Designing a helical minibinder against a bacterial DUF4304 protein

How can a small helical protein grip a surface that mixes oily side chains with charged and polar ones? The site on this bacterial DUF4304 domain-containing protein spans helices, strands and loops. Covering its nonpolar groups can pay, but polar groups that lose their water need new partners.

Target sequence: MERKEFKKIVNDCLLANGFSKKGKYYYKESPEVICCLGLQKSNYSNCYYVNVGIVIKEINKGLELPRDVDGDIRCRFYFKVEGKEVDCLDLDRINESSVIVSSLEANISEIINPSLELEGLKELLKKKPVLLYQTTINAKQYLGIDE

Starting binder, with two helices facing the site: RKLTKELRRELLRQMLYYFAYAIQEFEDFKKEVNSGGGDPESLERLEERLEDFLSTLKFLLEMLRQFFKALKEEEEEE

Modelled complex:
């Protein structure tokens, strides 16, 4: 799949799922949380990562357009390919836009939408314990999550 | 937040992913150095890339510290 075609499919899918684009990032937010998505082209293969920064507004006042690296919780989208979990969308192996769309929508439903409210974010961290280690100490304290 | 064998393996994988992320951010910084003209806009882009790199390293260090703390606490409970 061509890079330009891939980027258009991703753009259209994210916009259809309630994201807005500013610069090179996509944002979906609530009164409490900003979710930032960044597409990252691999330097080593013809694939893209979807990097996520989840920003809690109350502890990041004045940060209106965060980068993914500014997230209080940072993760990547993961994709299931032939029963294996991978962190990239491989343009040499993807032939249909529906694969990209369904993969993105699965991650939006599992990660992004639950994290838009603080209680949903807390539940996500319980469901995916590895994310607790990908959460800043300041954010853990704010959320009332102890070790 | 029990540090199971499966969770430890997943944390190691995540740390490798973020280390690879930091390497790519540094490579992107080098590309900007090599292609930039030294004008204010190119210098601003260099600063942004360096900030991205430092933010990812800080995040990786914080992950590592939390992982070591959890390993040490589990060892002391034995």
């Amino acid at each position: 799949m061509e890079r330009k075609e891939f980027k258009k499919i991703v753009n259209d899918c994210l916009l259809a799922n309630g994201f807005s684009k500013k610069g090179k990032y996509y944002y979906k937010e609530s009164p409490e949380v900003i979710c930032c998505l960044g597409l990252q082209k691999s330097n080593y293969s013809n694939c893209y990562y979807v990097n996520v920064g989840i920003v809690i507004k109350e502890i990041n006042k004045g940060l209106e357009l965060p980068r993914d690296v500014d997230g209080d919780i940072r993760c990547r989208f993961y994709f299931k390919v032939e029963g294996k979990e991978v962190d990239c969308l491989d343009l040499d192996r993807i032939n249909e836009s529906s694969v990209i769309v369904s993969s993105l929508e699965a991650n939006i439903s599992e990660i992004i939408n639950p994290s838009l409210e603080l209680e949903g974010l807390k539940e996500l961290l319980k469901k995916k314990p590895v994310l607790l280690y990908q959460t800043t100490i300041n954010a853990k304290q704010y959320l009332g999550i102890d070790e | 937040r029990k540090l199971t064998k499966e969770l430890r393996r997943e944390l190691l994988r995540q740390m490798l992913y973020y280390f690879a992320y930091a390497i790519q951010e540094f490579e992107d910084f080098k590309k900007e150095v090599n292609s930039g003209g030294g004008d204010p806009e190119s210098l601003e882009r260099l600063e942004e890339r360096l900030e991205d790199f430092l933010s990812t390293l800080k995040f990786l260090l914080e992950m590592l510290r939390q992982f070591f703390k959890a390993l040490k606490e589990e060892e002391e409970e034995e």

All structures and outcomes here come from a prediction model, and real binding may differ. Each trial modifies the working design, the best so far, and is compared with it. Changes are always in the binder, and target residues are marked as such.

Trial 1. Q: What does Leu11Lys + Tyr21Val + Glu73Ile do? A: It is predicted to be severely damaging, with no reliable bound structure. Leu11 lay against target Val130 and Tyr133, an awkward place for a charge, and Tyr21 hydrogen-bonded to target Asn51 and Asp68. Either loss could outweigh ending the likely repulsion between Glu73 and target Glu147.

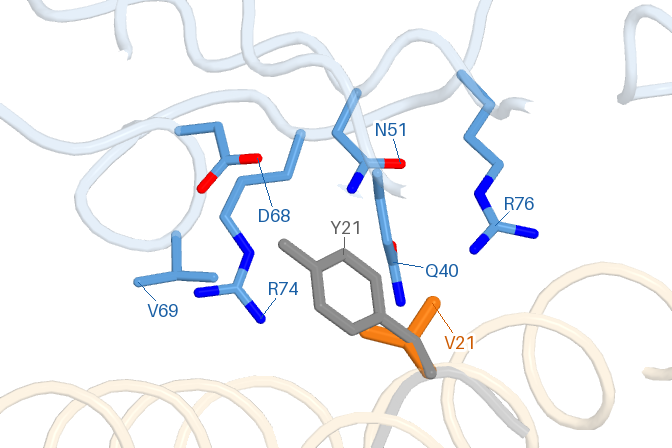
Tyr21Val near target Gln40, Asn51 and Asp68, with the old side chain gray, the new one orange and target residues blue. Throughout, dashed lines are the polar contacts of just the one model drawn; the description keeps to bonds found in a majority of the models.

Trial 2. Q: How does Leu3Ser + Leu7Ile + Ser55Leu fare? A: It is predicted to be tolerated, scoring about level, and is not kept. Ser3 gives up target Tyr133, but Ile7 reaches that ring in place of target Val130, perhaps compensating. Leu55 touches target Val69, as serine did.

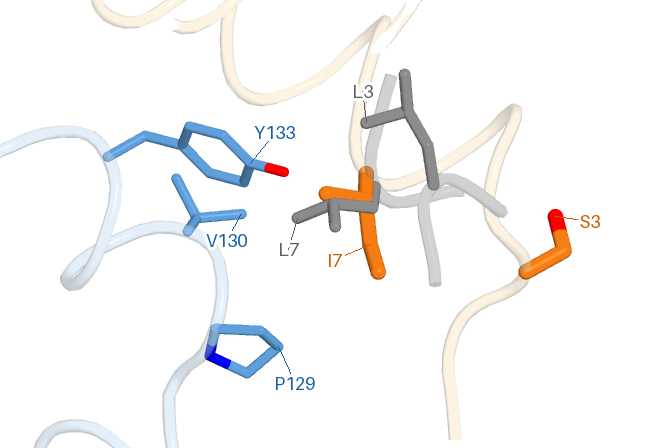
Leu7Ile and Leu3Ser beside target Pro129, Val130 and Tyr133.

Trial 3. Q: What follows from Phe59Val + Gln66Val, both in the second helix? A: The pair is strongly disfavored by the calculation, which cannot place the binder with confidence. Phe59 rested on target Arg74 and Gln134, while Gln66 hydrogen-bonded to target Lys140 and the backbone of target Thr135. Valine offers neither a broad ring nor a polar tip.

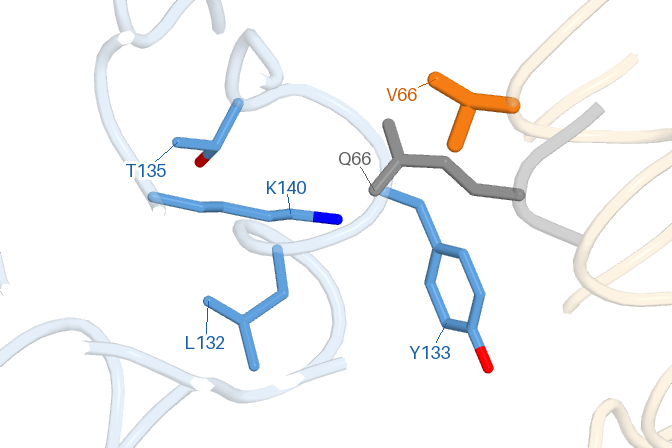
Gln66Val with target Tyr133, Thr135 and Lys140.

Trial 4. Q: And Tyr21Gln + Gln24Arg + Phe59Gln? A: This underperforms badly in silico, and its docking is uncertain. The rings at 21 and 59 go, along with Gln24, which hydrogen-bonded to target Gln40 and the backbone of target Lys41 and Asn43. Arginine may fit that spot poorly, but no one change can be blamed.

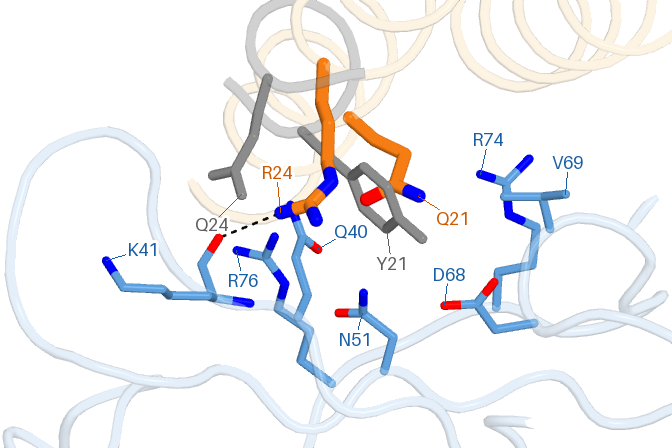
Gln24Arg and Tyr21Gln near target Gln40, Lys41 and Asn51.

Trial 5. Q: What about Glu10Asn + Gln14Arg + Glu27Asp in the first helix? A: The score hardly moves, so the working design stays. Arg14 forms a salt bridge with target Glu85, but the shorter Asn10 only grazes target Val130, and Asp27 bonds to target Tyr44 while losing target Asn43. Gains and losses may cancel.

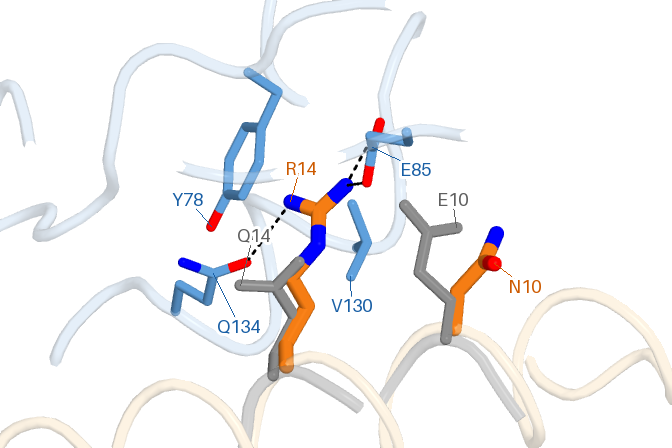
Gln14Arg and Glu10Asn with target Tyr78, Glu85, Val130 and Gln134.

Trial 6. Q: How does Glu25Tyr + Arg65Gln + Glu73Arg compare? A: It is superior by the score and becomes the working design. Glu25 scarcely reached target Val69, whereas Tyr25 lies against both it and target Gln40. Arg73 replaces a like-charge encounter with a salt bridge to target Glu147. Either could explain the gain, while position 65 has no lasting contact before or after.

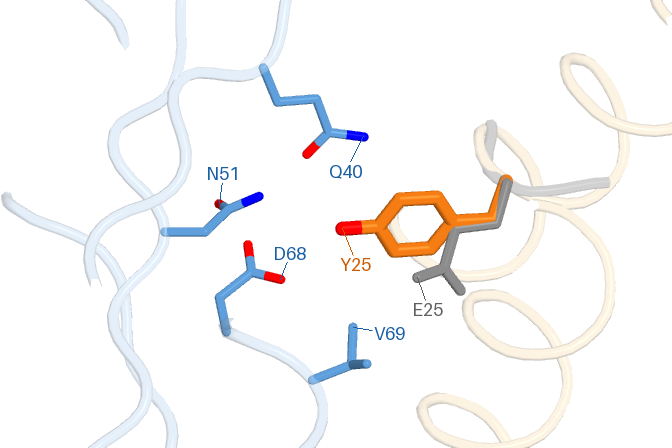
Glu25Tyr beside target Gln40 and Val69.

Trial 7. Q: What happens with Gln24Ile + Phe59Glu? A: Predicted binding is greatly diminished, and no dependable complex emerges. Isoleucine's side chain cannot make Gln24's hydrogen bond to the backbone of target Lys41. Glutamate puts a charge, probably costly to bury, where Phe59 covered target Arg74, Gln134 and Thr136.

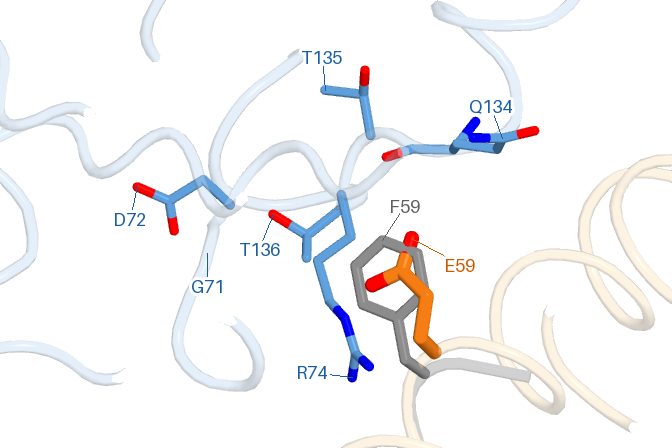
Phe59Glu, laid onto the earlier design's pose, with target Arg74, Gln134 and Thr136.

Trial 8. Q: Where does Leu11Gln + Lys31Tyr + Glu48Asp land? A: It is inferior by the score and is dropped. Gln11 keeps target Tyr133 but loses target Val130, suggesting that this patch prefers a nonpolar partner. The shorter Asp48 also loses the salt bridge to target Lys24. Lys31 only brushed target Asn43, and Tyr31 finds no stable partner.

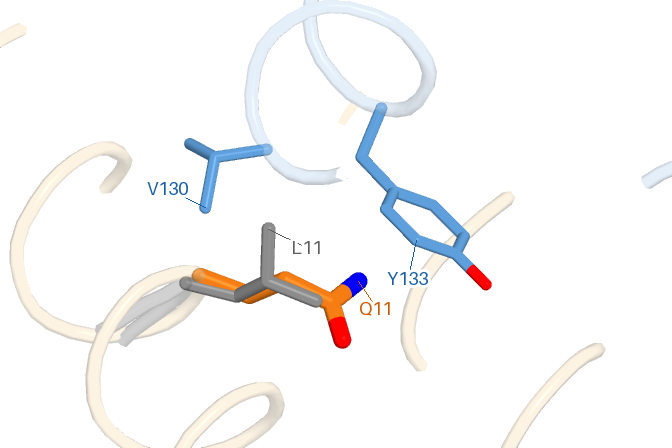
Leu11Gln beside target Val130 and Tyr133.

Trial 9. Q: What comes of Glu10Asp + Asp28Ser + Glu62Pro? A: The calculation heavily disfavors it and finds no trustworthy binding mode. Glu10 touched target Val130, and Asp28 hydrogen-bonded to target Asn43. Glu62 lay on target Thr136 and Ile137 and bonded to the latter's backbone. Proline cannot supply that side-chain bond and may distort the second helix.

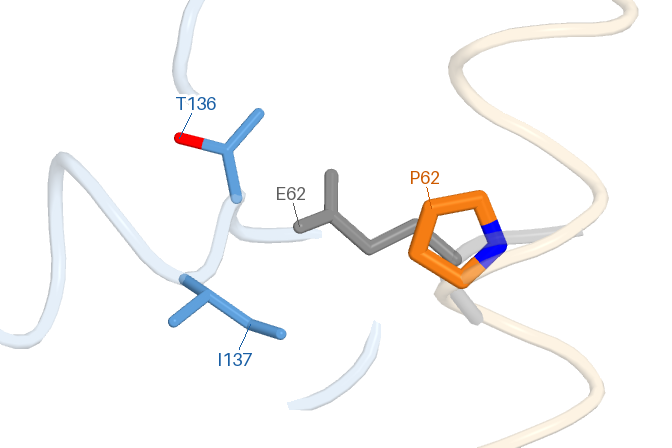
Glu62Pro next to target Thr136 and Ile137.

Trial 10. Q: How is Arg1Leu + Tyr17Arg + Phe59Gln judged? A: It underperforms in silico and is set aside. Leu1 gains contact with target Pro129, and Arg17 adds a hydrogen bond to target Tyr78, which Tyr17 simply leaned on. However, Gln59 trades the ring's broad packing for a bond to the backbone of target Gln134, and Glu62 stops packing on target Thr136 and Ile137. That lost coverage is a plausible cause.

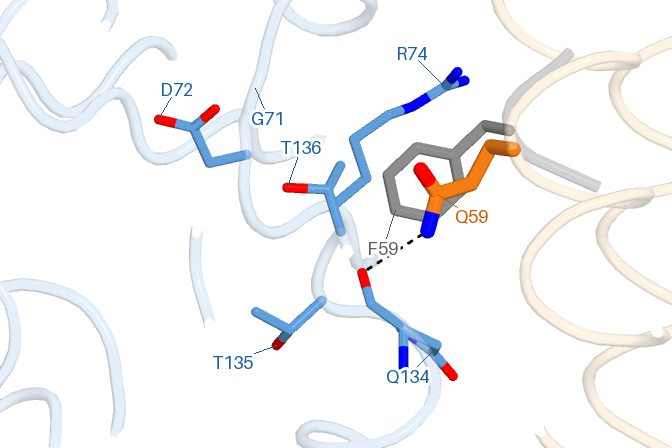
Phe59Gln among target Arg74, Gln134 and Thr136.

Trial 11. Q: What is the effect of Glu10Pro + Leu11Ile + Phe59Trp? A: It is predicted to be neutral and is not adopted. Ile11 preserves contact with target Val130 and Tyr133, and Trp59 still covers target Arg74 and Gln134, so similar chemistry seems to suffice. Pro10 largely lets go of target Val130, and this early in the first helix a proline appears bearable.

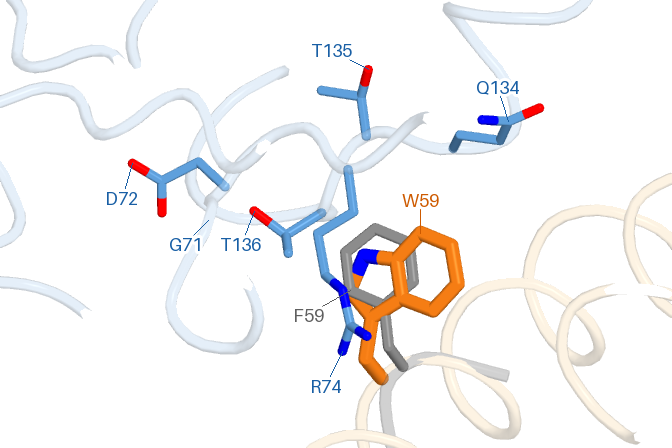
Phe59Trp among target Arg74, Gln134 and Thr136.

Trial 12. Q: What does the model make of Ser55Pro + Glu62Asn? A: The pair is far inferior by the score. Pro55 still touches target Val69, but binder Tyr25 loses its packing on target Gln40 and Val69, perhaps because a mid-helix proline shifts the fold. Uncharged Asn62 leaves target Ile137 and bonds to the backbone of target Thr135 instead.

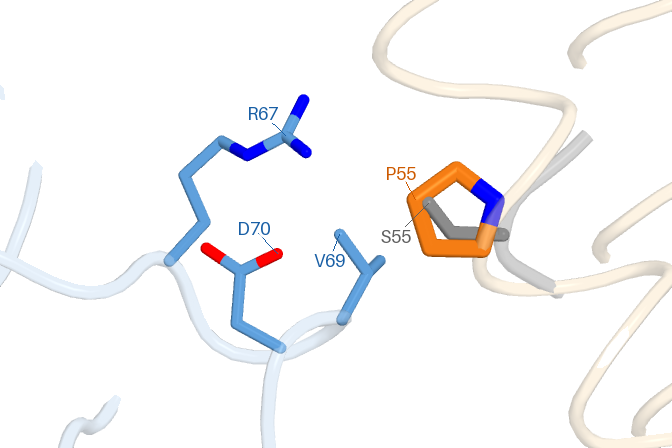
Ser55Pro near target Arg67, Val69 and Asp70.

Trial 13. Q: And Glu10Tyr + Glu48Gln + Asp52Leu? A: This is predicted to be very damaging, leaving the binder's placement unresolved. Glu48 and Asp52 formed salt bridges with target Lys24 and Arg67, and neutral replacements can make neither. The bulky Tyr10, where glutamate touched target Val130, may also contribute.

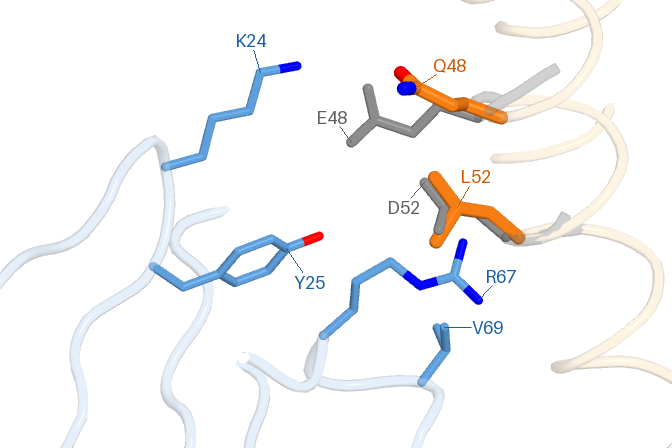
Asp52Leu and Glu48Gln with target Lys24, Arg67 and Val69.

Trial 14. Q: What results from Tyr18Phe + Tyr21Gln + Glu62Asp? A: It outperforms the working design by a wide margin in silico and replaces it. Phe18 gives up a hydrogen bond to the backbone of target Arg74 but now lies on both Arg74 and Gln134 of the target. Gln21 sheds tyrosine's packing, keeps the bond to target Asn51 and adds one to target Arg74. Asp62 retains glutamate's contacts. These modest shifts do not fully explain so large a gain, though they suggest that Tyr21Gln was not by itself the problem in trial 4.

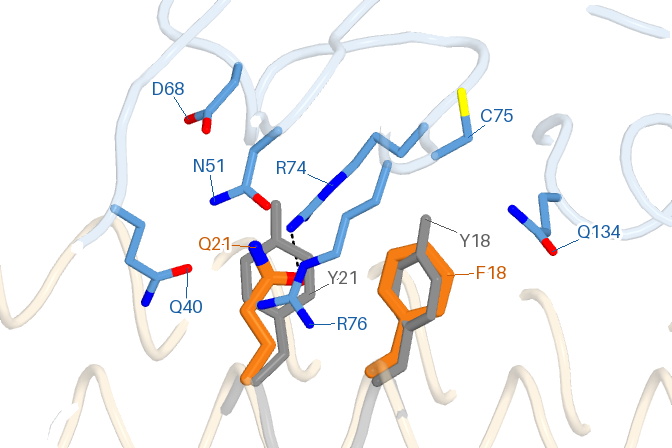
Tyr21Gln and Tyr18Phe with target Asn51, Arg74, Arg76 and Gln134.

Trial 15. Q: How does Tyr17Val + Ser55Met turn out? A: It is predicted to boost binding and is carried forward. Position 17 moves from target Tyr78 to target Arg76. Met55 loses serine's hydrogen bond to target Arg67 but offers target Val69 a larger nonpolar partner. Gln21 loses both its hydrogen bonds, so better packing is the likelier explanation.

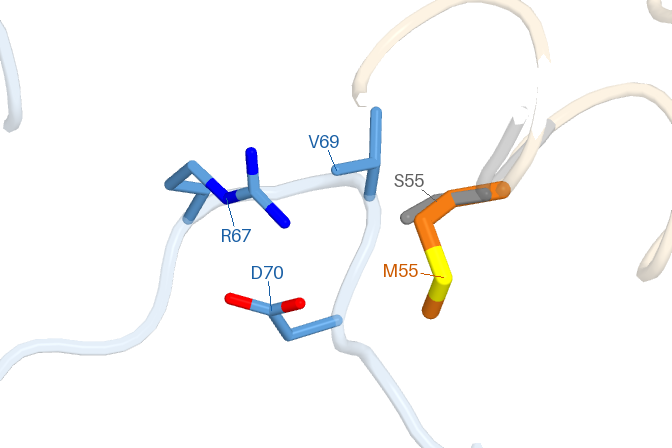
Ser55Met near target Arg67, Val69 and Asp70.

Trial 16. Q: What does Ile23Leu + Asp52Arg + Gln66Thr do? A: It is tolerated in the prediction, with no real gain, and is not kept. Position 23 has little contact either way. Arg52 loses the salt bridge to target Arg67 and nears the like-charged target Lys24, but a hydrogen bond to target Tyr25 may compensate. Thr66 loses the backbone bond to target Thr135 yet keeps the one to target Lys140.

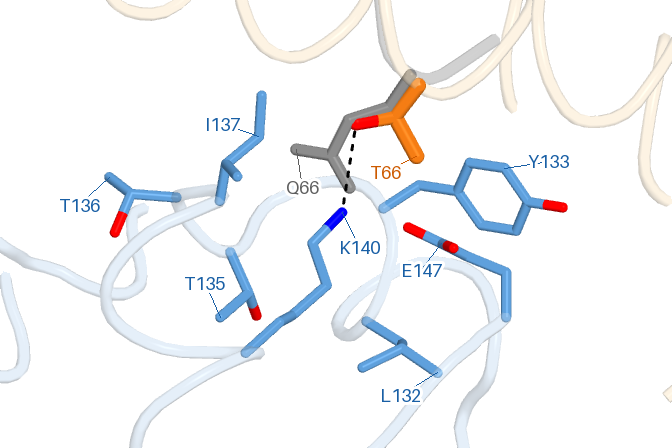
Gln66Thr with target Tyr133, Thr135, Lys140 and Glu147.

The best design is that of trial 15, which is far superior to the start by the score and has a confidently predicted interface. It carries Tyr17Val + Tyr18Phe + Tyr21Gln + Glu25Tyr + Ser55Met + Glu62Asp + Arg65Gln + Glu73Arg.

Final sequence: RKLTKELRRELLRQMLVFFAQAIQYFEDFKKEVNSGGGDPESLERLEERLEDFLMTLKFLLDMLQQFFKALKREEEEE

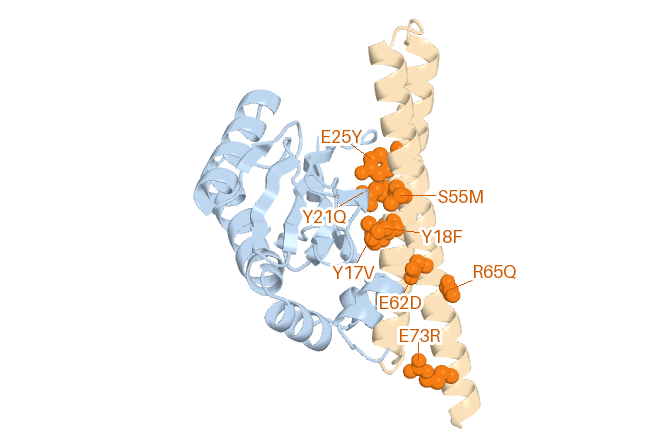
The whole final complex, with the target pale blue, the binder pale orange and side chains that differ from the start as orange spheres.

What does this target want? Since changes always came in groups, each preference is an inference. The predictions favor aromatic rings at binder positions 18 and 59, over target Arg74 and Gln134, and leucine or isoleucine at 7 and 11, against the target's Pro129, Val130 and Tyr133 patch. They also favor covering target Val69 with binder Tyr25 and Met55.

Around this packing, the favored design keeps Gln24 bonded to the target backbone at Lys41 and Asn43, an acid at 62 beside target Ile137, and a polar side chain at 66 for target Lys140. Acids at 48 and 52 pair with target Lys24 and Arg67, although the latter bridge appears replaceable. Designs are disfavored when they put polar residues at 11, small or polar ones at 59, or proline in the second helix, or when they replace Gln24 or neutralize 48 and 52 together.